# Editing a minibinder against an archaeal Nudix hydrolase

The surface this binder covers is a pocket formed by strands and ringed by loops and helices, with hydrophobic, basic and acidic patches. It belongs to a Nudix hydrolase domain-containing protein from Euryarchaeota. The 91-residue binder lays a long loop across it, flanked by helices. Every structure and outcome here is computed, and none is measured.

Target sequence: MESYNKRIPEDRYTEFLKCMPQVSVELFLVDDGKVLLAKRVNKPLRGEWFWPGGRLYRGEKLEEAVHRIAREELSIEVKIEEQLGVYSHFWNESPFENVESVHTVNIVYRVRPVEDVKNINLDDQHEDYKFISEIEPGLHKYVKRYMNDSGIFD

Starting binder: MPEFKSKEEQKKYAAKEIDRAQNSVNMAAKGKLFYGGGISPYRIKMLYELLSGKESSMKKGQKIFEKYKKETKKDPENFNFKKWLKKEVKK

Co-folded model of the target and the binder:
Amino acid sequence: MESYNKRIPEDRYTEFLKCMPQVSVELFLVDDGKVLLAKRVNKPLRGEWFWPGGRLYRGEKLEEAVHRIAREELSIEVKIEEQLGVYSHFWNESPFENVESVHTVNIVYRVRPVEDVKNINLDDQHEDYKFISEIEPGLHKYVKRYMNDSGIFD
Amino acid sequence: MPEFKSKEEQKKYAAKEIDRAQNSVNMAAKGKLFYGGGISPYRIKMLYELLSGKESSMKKGQKIFEKYKKETKKDPENFNFKKWLKKEVKK
């Protein structure tokens, strides 16, 4: 099945977003006890630090999506360590004028790089990245939730 | 990267992937990327390999990506990424 390579026209995609929750896969990437965040350039949370993540394509296995997203958004190879959990995110904005709200169901994977993190090169959805060693107070609640659930910082 | 049984099969696949990349560029210019679909150094590396039939590197993909970012800023809504990348590959 090749559905993850199939382009969805914008009007069909926005109608889907209005009617159905989107399944997404997110990367909780840990290197040397530090967690990766990337700075978003698009809505929702434009300009804020968040997890790398993307759509699960029709016909794509969960682990395939993890590796695809690591390659496409971070330009690195990763190893999957565990599935941390499944979380709903409710957004009151989107990048589409005709979509006022979005519901994503996010399957979160803890991953580690299998190469030097200096090799990270972001896609055009992100403008910067950082590794954090503690939960910073200004982070979005959804970002804090994964770190708390994982126990990464204790 | 799929394995191809013929050059014709590879050309068809490459044409589809470059068309999808053009749509990604158009969506990025409009601020409409949402949970994926961006242009990336990795995606450019893969497109280069598809178009040229040669192996490439992430370093080359990153160099072309940086050129892409500069070129699209000149006229974001009218950037012909497909034509531009084909020229970059032939260099």
């Amino acid at each position: 099945m090749e559905s993850y390579n199939k382009r969805i026209p914008e009007d069909r995609y926005t109608e889907f977003l209005k009617c159905m929750p989107q399944v997404s896969v997110e990367l909780f990437l840990v290197d040397d006890g530090k967690v990766l965040l990337a700075k978003r350039v698009n809505k929702p949370l434009r300009g804020e630090w968040f997890w790398p993540g993307g759509r699960l394509y029709r016909g794509e296995k969960l682990e395939e999506a993890v590796h695809r997203i690591a390659r496409e958004e971070l330009s690195i190879e990763v190893k999957i360590e565990e599935q941390l959990g499944v979380y709903s995110h409710f957004w009151n904005e989107s990048p589409f004028e005709n979509v006022e709200s979005v519901h994503t169901v996010n399957i979160v994977y803890r991953v580690r790089p299998v190469e030097d993190v200096k090799n990270i090169n972001l896609d055009d959805q992100h403008e910067d990245y950082k590794f954090i060693s503690e939960i910073e107070p200004g982070l979005h609640k959804y970002v804090k939730r994964y770190m708390n659930d994982s126990g990464i910082f204790d | 990267m799929p394995e191809f049984k013929s050059k014709e099969e590879q050309k068809k696949y490459a044409a589809k992937e470059i068309d999808r990349a053009q749509n990604s560029v158009n969506m990025a210019a409009k601020g409409k990327l949402f949970y994926g679909g961006g242009i990336s150094p990795y995606r450019i590396k893969m497109l280069y390999e598809l178009l040229s039939g040669k192996e490439s590197s992430m370093k080359k993909g990153q160099k072309i990506f940086e050129k892409y970012k500069k070129e699209t800023k000149k006229d974001p809504e009218n950037f012909n990424f497909k034509k531009w990348l084909k020229k970059e590959v032939k260099k």

Each round edits the current lead, the best binder so far, and is judged against it.

## Round 1

Threonine in place of Lys32, methionine in place of Leu33 and alanine in place of Gln62 are together predicted to be strongly deleterious. In the binder's loop, Thr32 still touches the target's Phe96 but loses lysine's salt bridge to Glu10, while Met33 stays against the target's Gln125. In helix 3, Ala62 hardly reaches the target's Asn121. Either shortened side chain could be responsible.

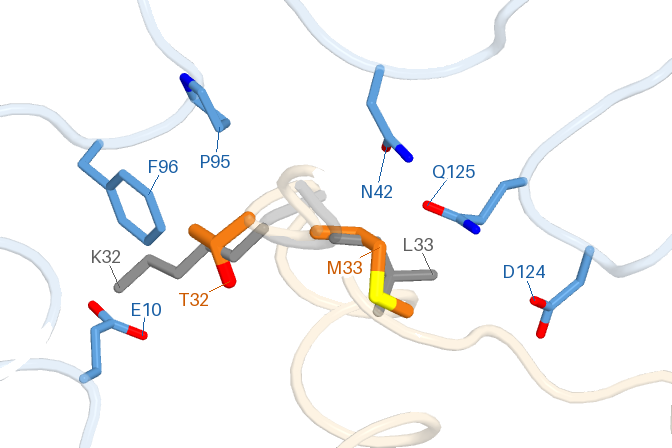
Thr32 and Met33 near the target's Glu10, Phe96 and Gln125, with old side chains gray, new ones orange and target residues blue. In every panel, a dashed line is a polar contact in that particular model; some don't hold up in repeat predictions, and the text doesn't count them.

## Round 2

Tyrosine in place of the loop's Ser40 is predicted to be strongly deleterious. Serine hydrogen-bonds to the backbone of the target's Glu72 and rests against Asp123. Tyrosine keeps both neighbors and a hydrogen bond to Glu72, but the binder's Arg20 and Phe65 lose contact with the target's Lys6 and Asp124, respectively. The ring may be too bulky here.

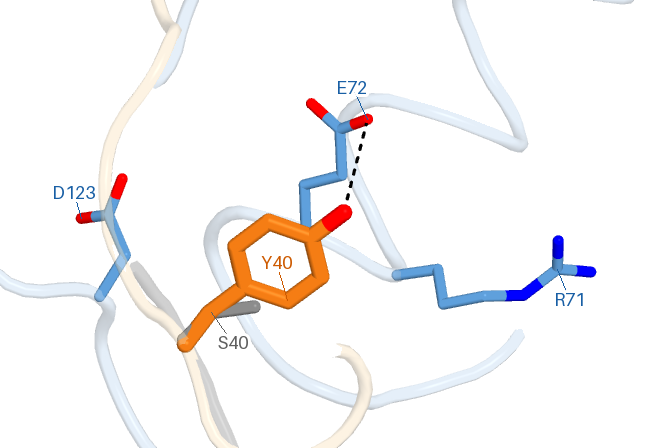
Tyrosine in place of Ser40, beside the target's Arg71, Glu72 and Asp123.

## Round 3

With isoleucine in place of Met27, tyrosine in place of Phe34 and phenylalanine in place of Tyr42, the predicted effect is strongly deleterious. No reliable binding mode emerges. In the lead, Met27 only grazes the target and Tyr42 leans on its Arg71. Phe34 nestles among the target's Tyr13, Leu17, Pro44, Pro95, Phe96 and Val102, where a hydroxyl might be hard to bury, though that edit is not isolated.

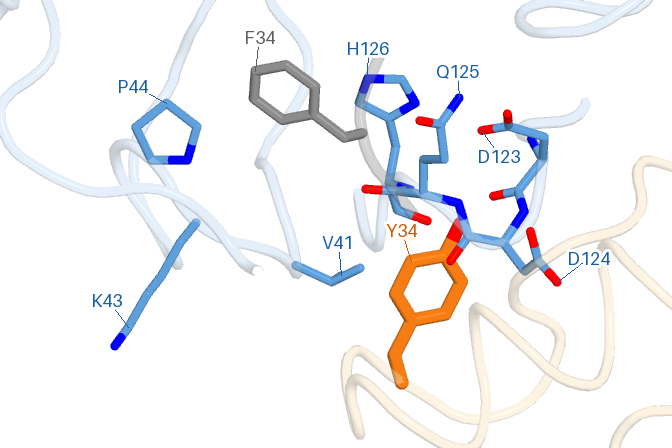
Tyrosine in place of Phe34, laid onto the earlier design's pose near the target's Lys43, Pro44 and Gln125.

## Round 4

Glutamine in place of Tyr35, histidine in place of Ile39 and tryptophan in place of Tyr42 are predicted to be strongly deleterious, leaving the binder's placement uncertain. The lead's Tyr35 lies against the target's Ser24, Gly54 and Thr104, and Ile39 bonds through its backbone to the target's Asp124. Losing the pocket's ring is one possible cause among the three edits.

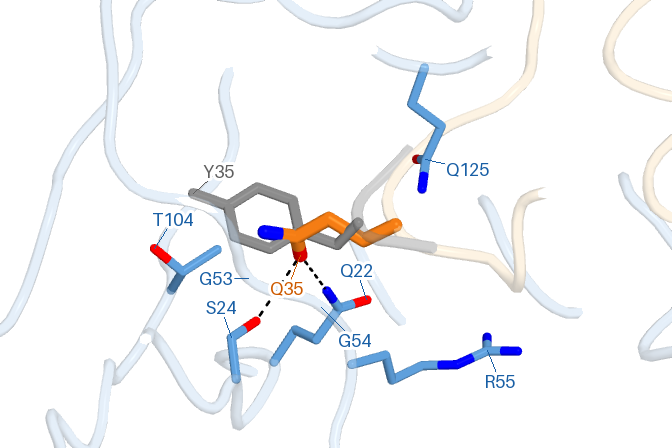
Glutamine in place of Tyr35, near the target's Ser24, Gly54, Arg55 and Thr104.

## Round 5

Aspartate in place of Glu49, in helix 2, is predicted to be deleterious. Neither residue makes lasting contact with the target, so the interface offers no explanation. Aspartate's lower helix propensity may matter.

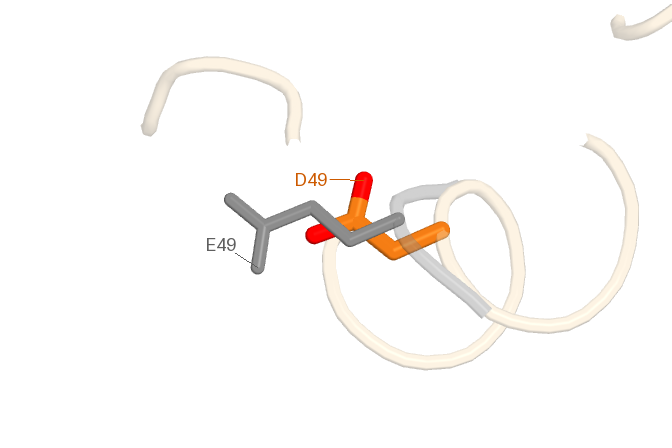
Aspartate in place of Glu49, with no target residue close enough to draw.

## Round 6

For methionine in place of Leu33 alone, the prediction is neutral, and the lead stays. Methionine keeps the target's Gln125 and also reaches Asn42. Elsewhere, the binder's Arg20 trades the target's Lys6 for a salt bridge with Glu72, and Gly36 loses its hydrogen bond to the target's Gln125. This tolerance suggests that round 1 suffered from its other edits.

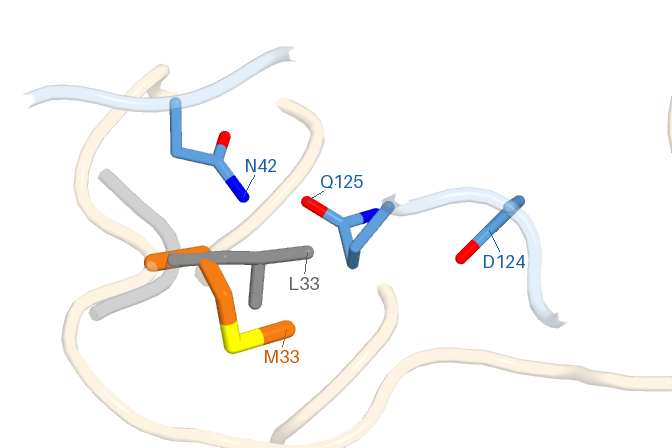
Methionine in place of Leu33, beside the target's Asn42, Asp124 and Gln125.

## Round 7

Tyrosine in place of Leu33 is predicted to be deleterious. It still meets the target's Gln125, but despite some gains elsewhere, the binder's Gln62 and Phe65 lose the target's Asn121 and Asp123, respectively. A rigid ring may fit less easily than leucine or methionine.

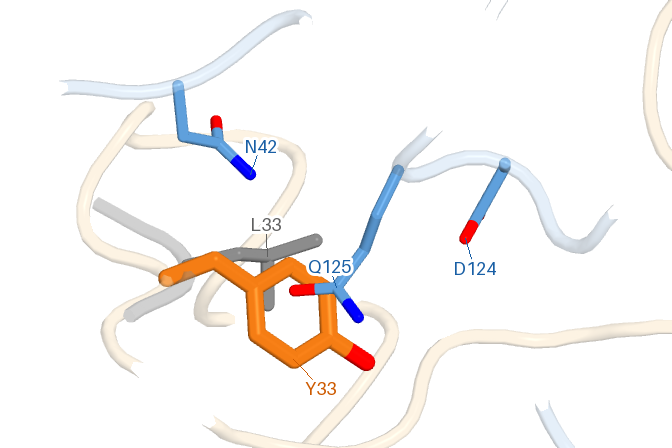
Tyrosine in place of Leu33, beside the target's Asn42, Asp124 and Gln125.

## Round 8

Lysine in place of Ile39 is predicted to be strongly deleterious, and the complex cannot be modelled with confidence. A positive charge might seem to suit the target's Asp124, but Ile39 holds that residue through backbone hydrogen bonds. Its branched hydrophobic side chain may keep the loop in the necessary shape.

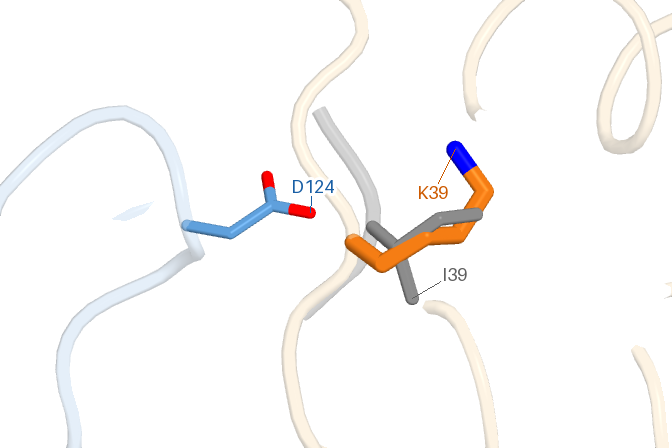
Lysine in place of Ile39, near the target's Asp124.

## Round 9

Combining phenylalanine in place of Ala28, asparagine in place of Ser40 and arginine in place of Tyr68 gives a strongly deleterious prediction, without a dependable docked structure. In the lead, Ala28 skims the target's Asp124 and Tyr68 hydrogen-bonds to it. Crowding at 28 or 40, or losing that bond, could each contribute.

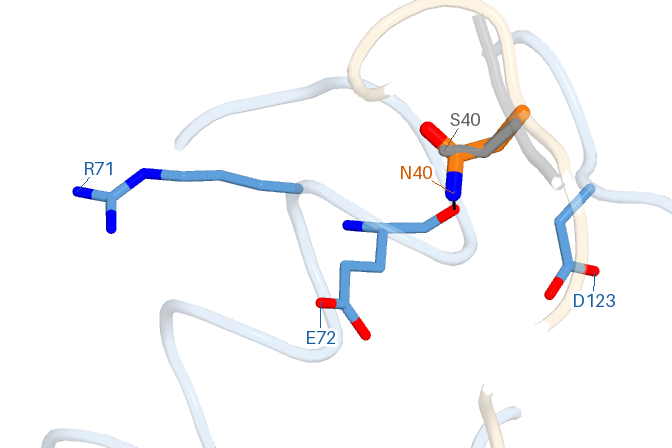
Asparagine in place of Ser40, near the target's Arg71, Glu72 and Asp123.

## Round 10

Methionine in place of Arg20, phenylalanine in place of Tyr35 and phenylalanine in place of Gly37 are predicted to be neutral overall, so none is kept. Met20 meets the target's Arg7 instead of Lys6. Phe35 loses the target's Ser24 but retains Gly54, Thr104 and the backbone pairing with Arg55. Phe37 reaches the target's Arg7, Arg55 and Tyr57. The tyrosine hydroxyl looks dispensable, although gains and losses may cancel.

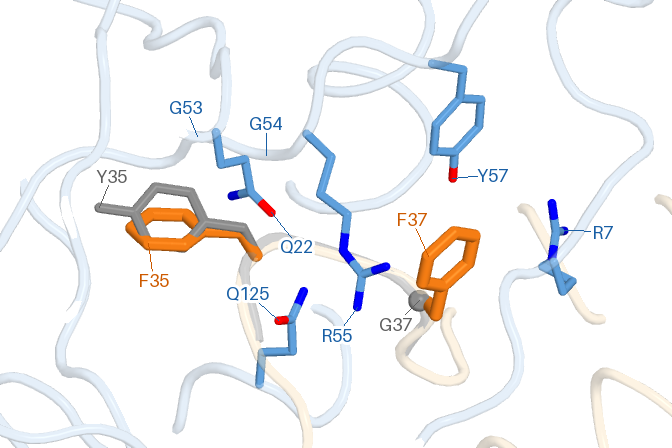
Phe35 and Phe37 beside the target's Arg7, Gly54, Arg55 and Tyr57.

## Round 11

Threonine in place of Tyr35, asparagine in place of Gly36 and glutamine in place of Ser40 are predicted to be strongly deleterious. No convincing complex forms. The edits remove the pocket's ring, enlarge the serine and replace a glycine whose backbone bonds to the target's Gln125. Any of these might unsettle the loop.

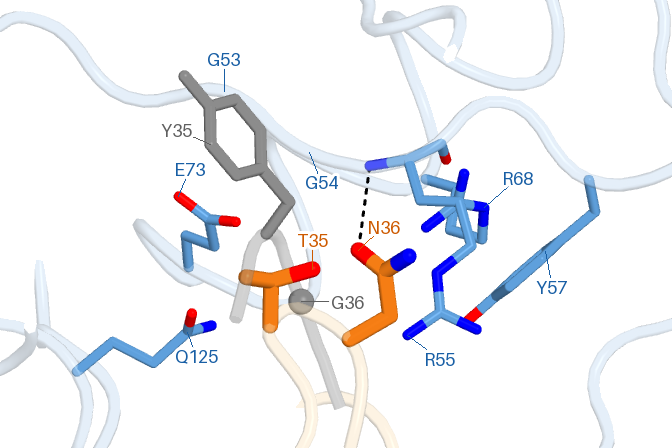
Thr35 and Asn36 near the target's Gly54, Arg55 and Gln125.

## Round 12

Phenylalanine in place of Asn23, in helix 1, is predicted to be beneficial, and this design becomes the current lead. Both residues lie against the target's Arg7. The ring plausibly offers arginine a broader surface and a cation–π interaction.

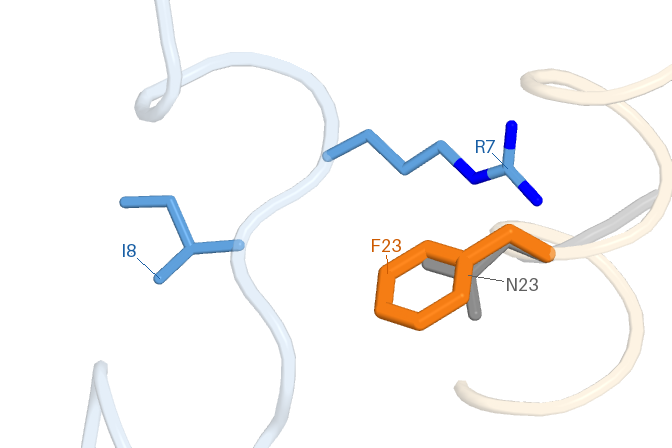
Phenylalanine in place of Asn23, beside the target's Arg7 and Ile8.

## Round 13

The prediction for phenylalanine in place of Tyr13, glutamine in place of Met27 and methionine in place of Phe34 is deleterious. The first two, in helix 1, scarcely engage the target before or after. Met34 retains the target's Pro44, Pro95 and Val102 but loses Tyr13, Leu17 and a backbone bond to Arg55. A less completely filled hydrophobic patch is a likely contributor.

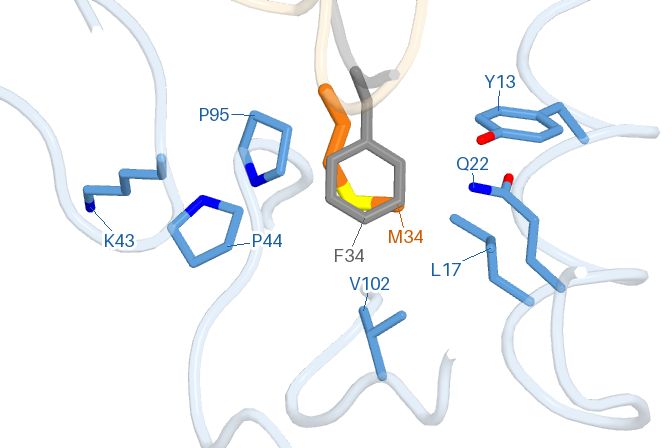
Methionine in place of Phe34, among the target's Tyr13, Leu17, Pro44, Pro95 and Val102.

## Round 14

Valine in place of Phe23, methionine in place of Lys32 and asparagine in place of Leu33 are predicted to be strongly deleterious. Valine only brushes the target's Arg7, while Asn33 contacts its Asn42 and Gln125. Met32 touches the target's Pro95 and Phe96 but cannot pair with Glu10. As in round 1, losing that salt bridge accompanies a large setback, though other edits share the change.

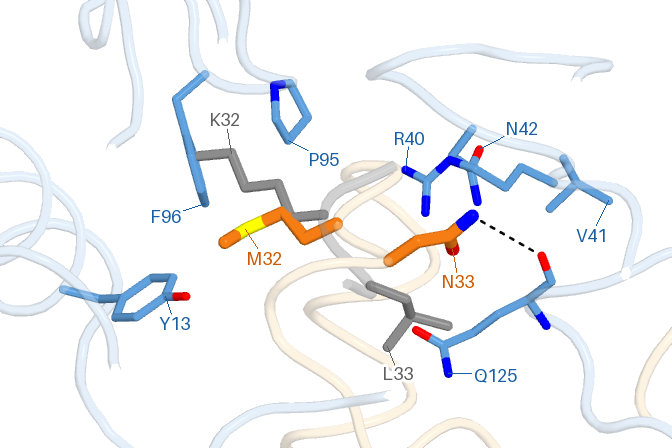
Met32 and Asn33 near the target's Asn42, Phe96 and Gln125, with the old binder laid onto the new pose.

## Round 15

Leucine in place of Ala28, in helix 1, is predicted to be deleterious. It makes fuller contact with the target's Asp124, but the binder's Phe34 loses its backbone bond to the target's Arg55, and Met58 leaves the target's Ser75. Hydrophobic bulk beside a carboxylate may nudge the binder out of position.

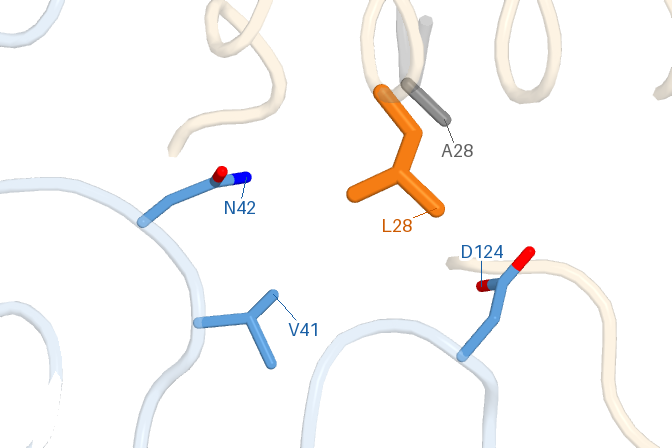
Leucine in place of Ala28, near the target's Val41, Asn42 and Asp124.

## Round 16

Lysine in place of Asp19, aspartate in place of Arg20 and tryptophan in place of Tyr35 are predicted to be beneficial, and all are kept. In helix 1, Asp20 forms a salt bridge with the target's Arg7, which arginine could only touch, while Lys19 brings a like charge close to it. The binder's Glu17 now pairs with the target's Lys6.

Trp35 gives up the target's Ser24, Thr104 and a hydrogen bond to Glu26, but reaches Arg40, Pro44, Phe50 and Trp91, keeping Gly54 and the backbone pairing with Arg55. Fuller pocket occupancy and better charge matching may both help, but their shares cannot be separated.

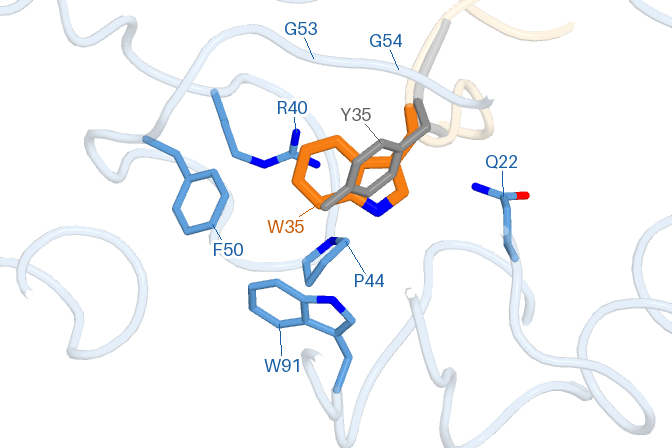
Tryptophan in place of Tyr35, among the target's Arg40, Pro44, Phe50 and Trp91.

## The final design

The best design comes from round 16 and carries Lys19, Asp20, Phe23 and Trp35. Together these edits are predicted to be strongly beneficial relative to the start, and the interface is modelled with confidence.

Final binder: MPEFKSKEEQKKYAAKEIKDAQFSVNMAAKGKLFWGGGISPYRIKMLYELLSGKESSMKKGQKIFEKYKKETKKDPENFNFKKWLKKEVKK

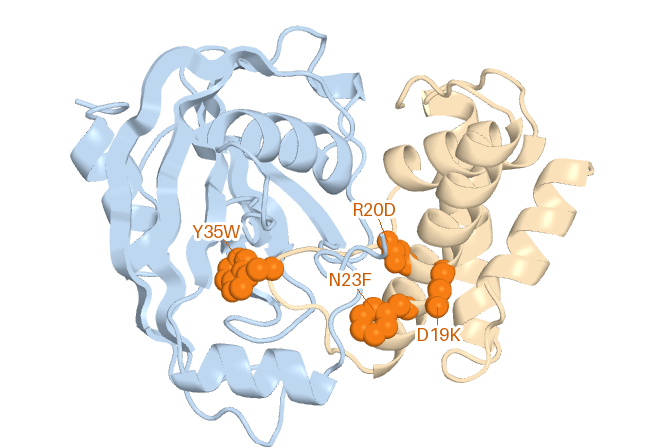
The final complex, with the target pale blue, the binder pale orange and side chains that differ from the start as orange spheres.

## What this target wants

The predictions favor aromatic anchors in the binder's loop: phenylalanine at 34 for the hydrophobic patch, and a ring at 35 for the pocket, tryptophan in the best design. They also favor keeping Lys32 opposite the target's Glu10, leucine or methionine at 33, Gly36, Ile39 and a small serine at 40. Evidence for positions 32, 35 and 36 comes only from combined edits.

On helix 1, the target's Arg7 appears to welcome an aromatic residue at 23, and its basic patch probably suits acids at 17 and 20. The binder's Phe65 and Tyr68 support the opposite edge, at the target's Asp123 and Asp124.

The predictions disfavor added bulk at 28 and 40, tyrosine at 33, lysine at 39 and aspartate at 49. Designs with a smaller polar residue at 35 also fare poorly.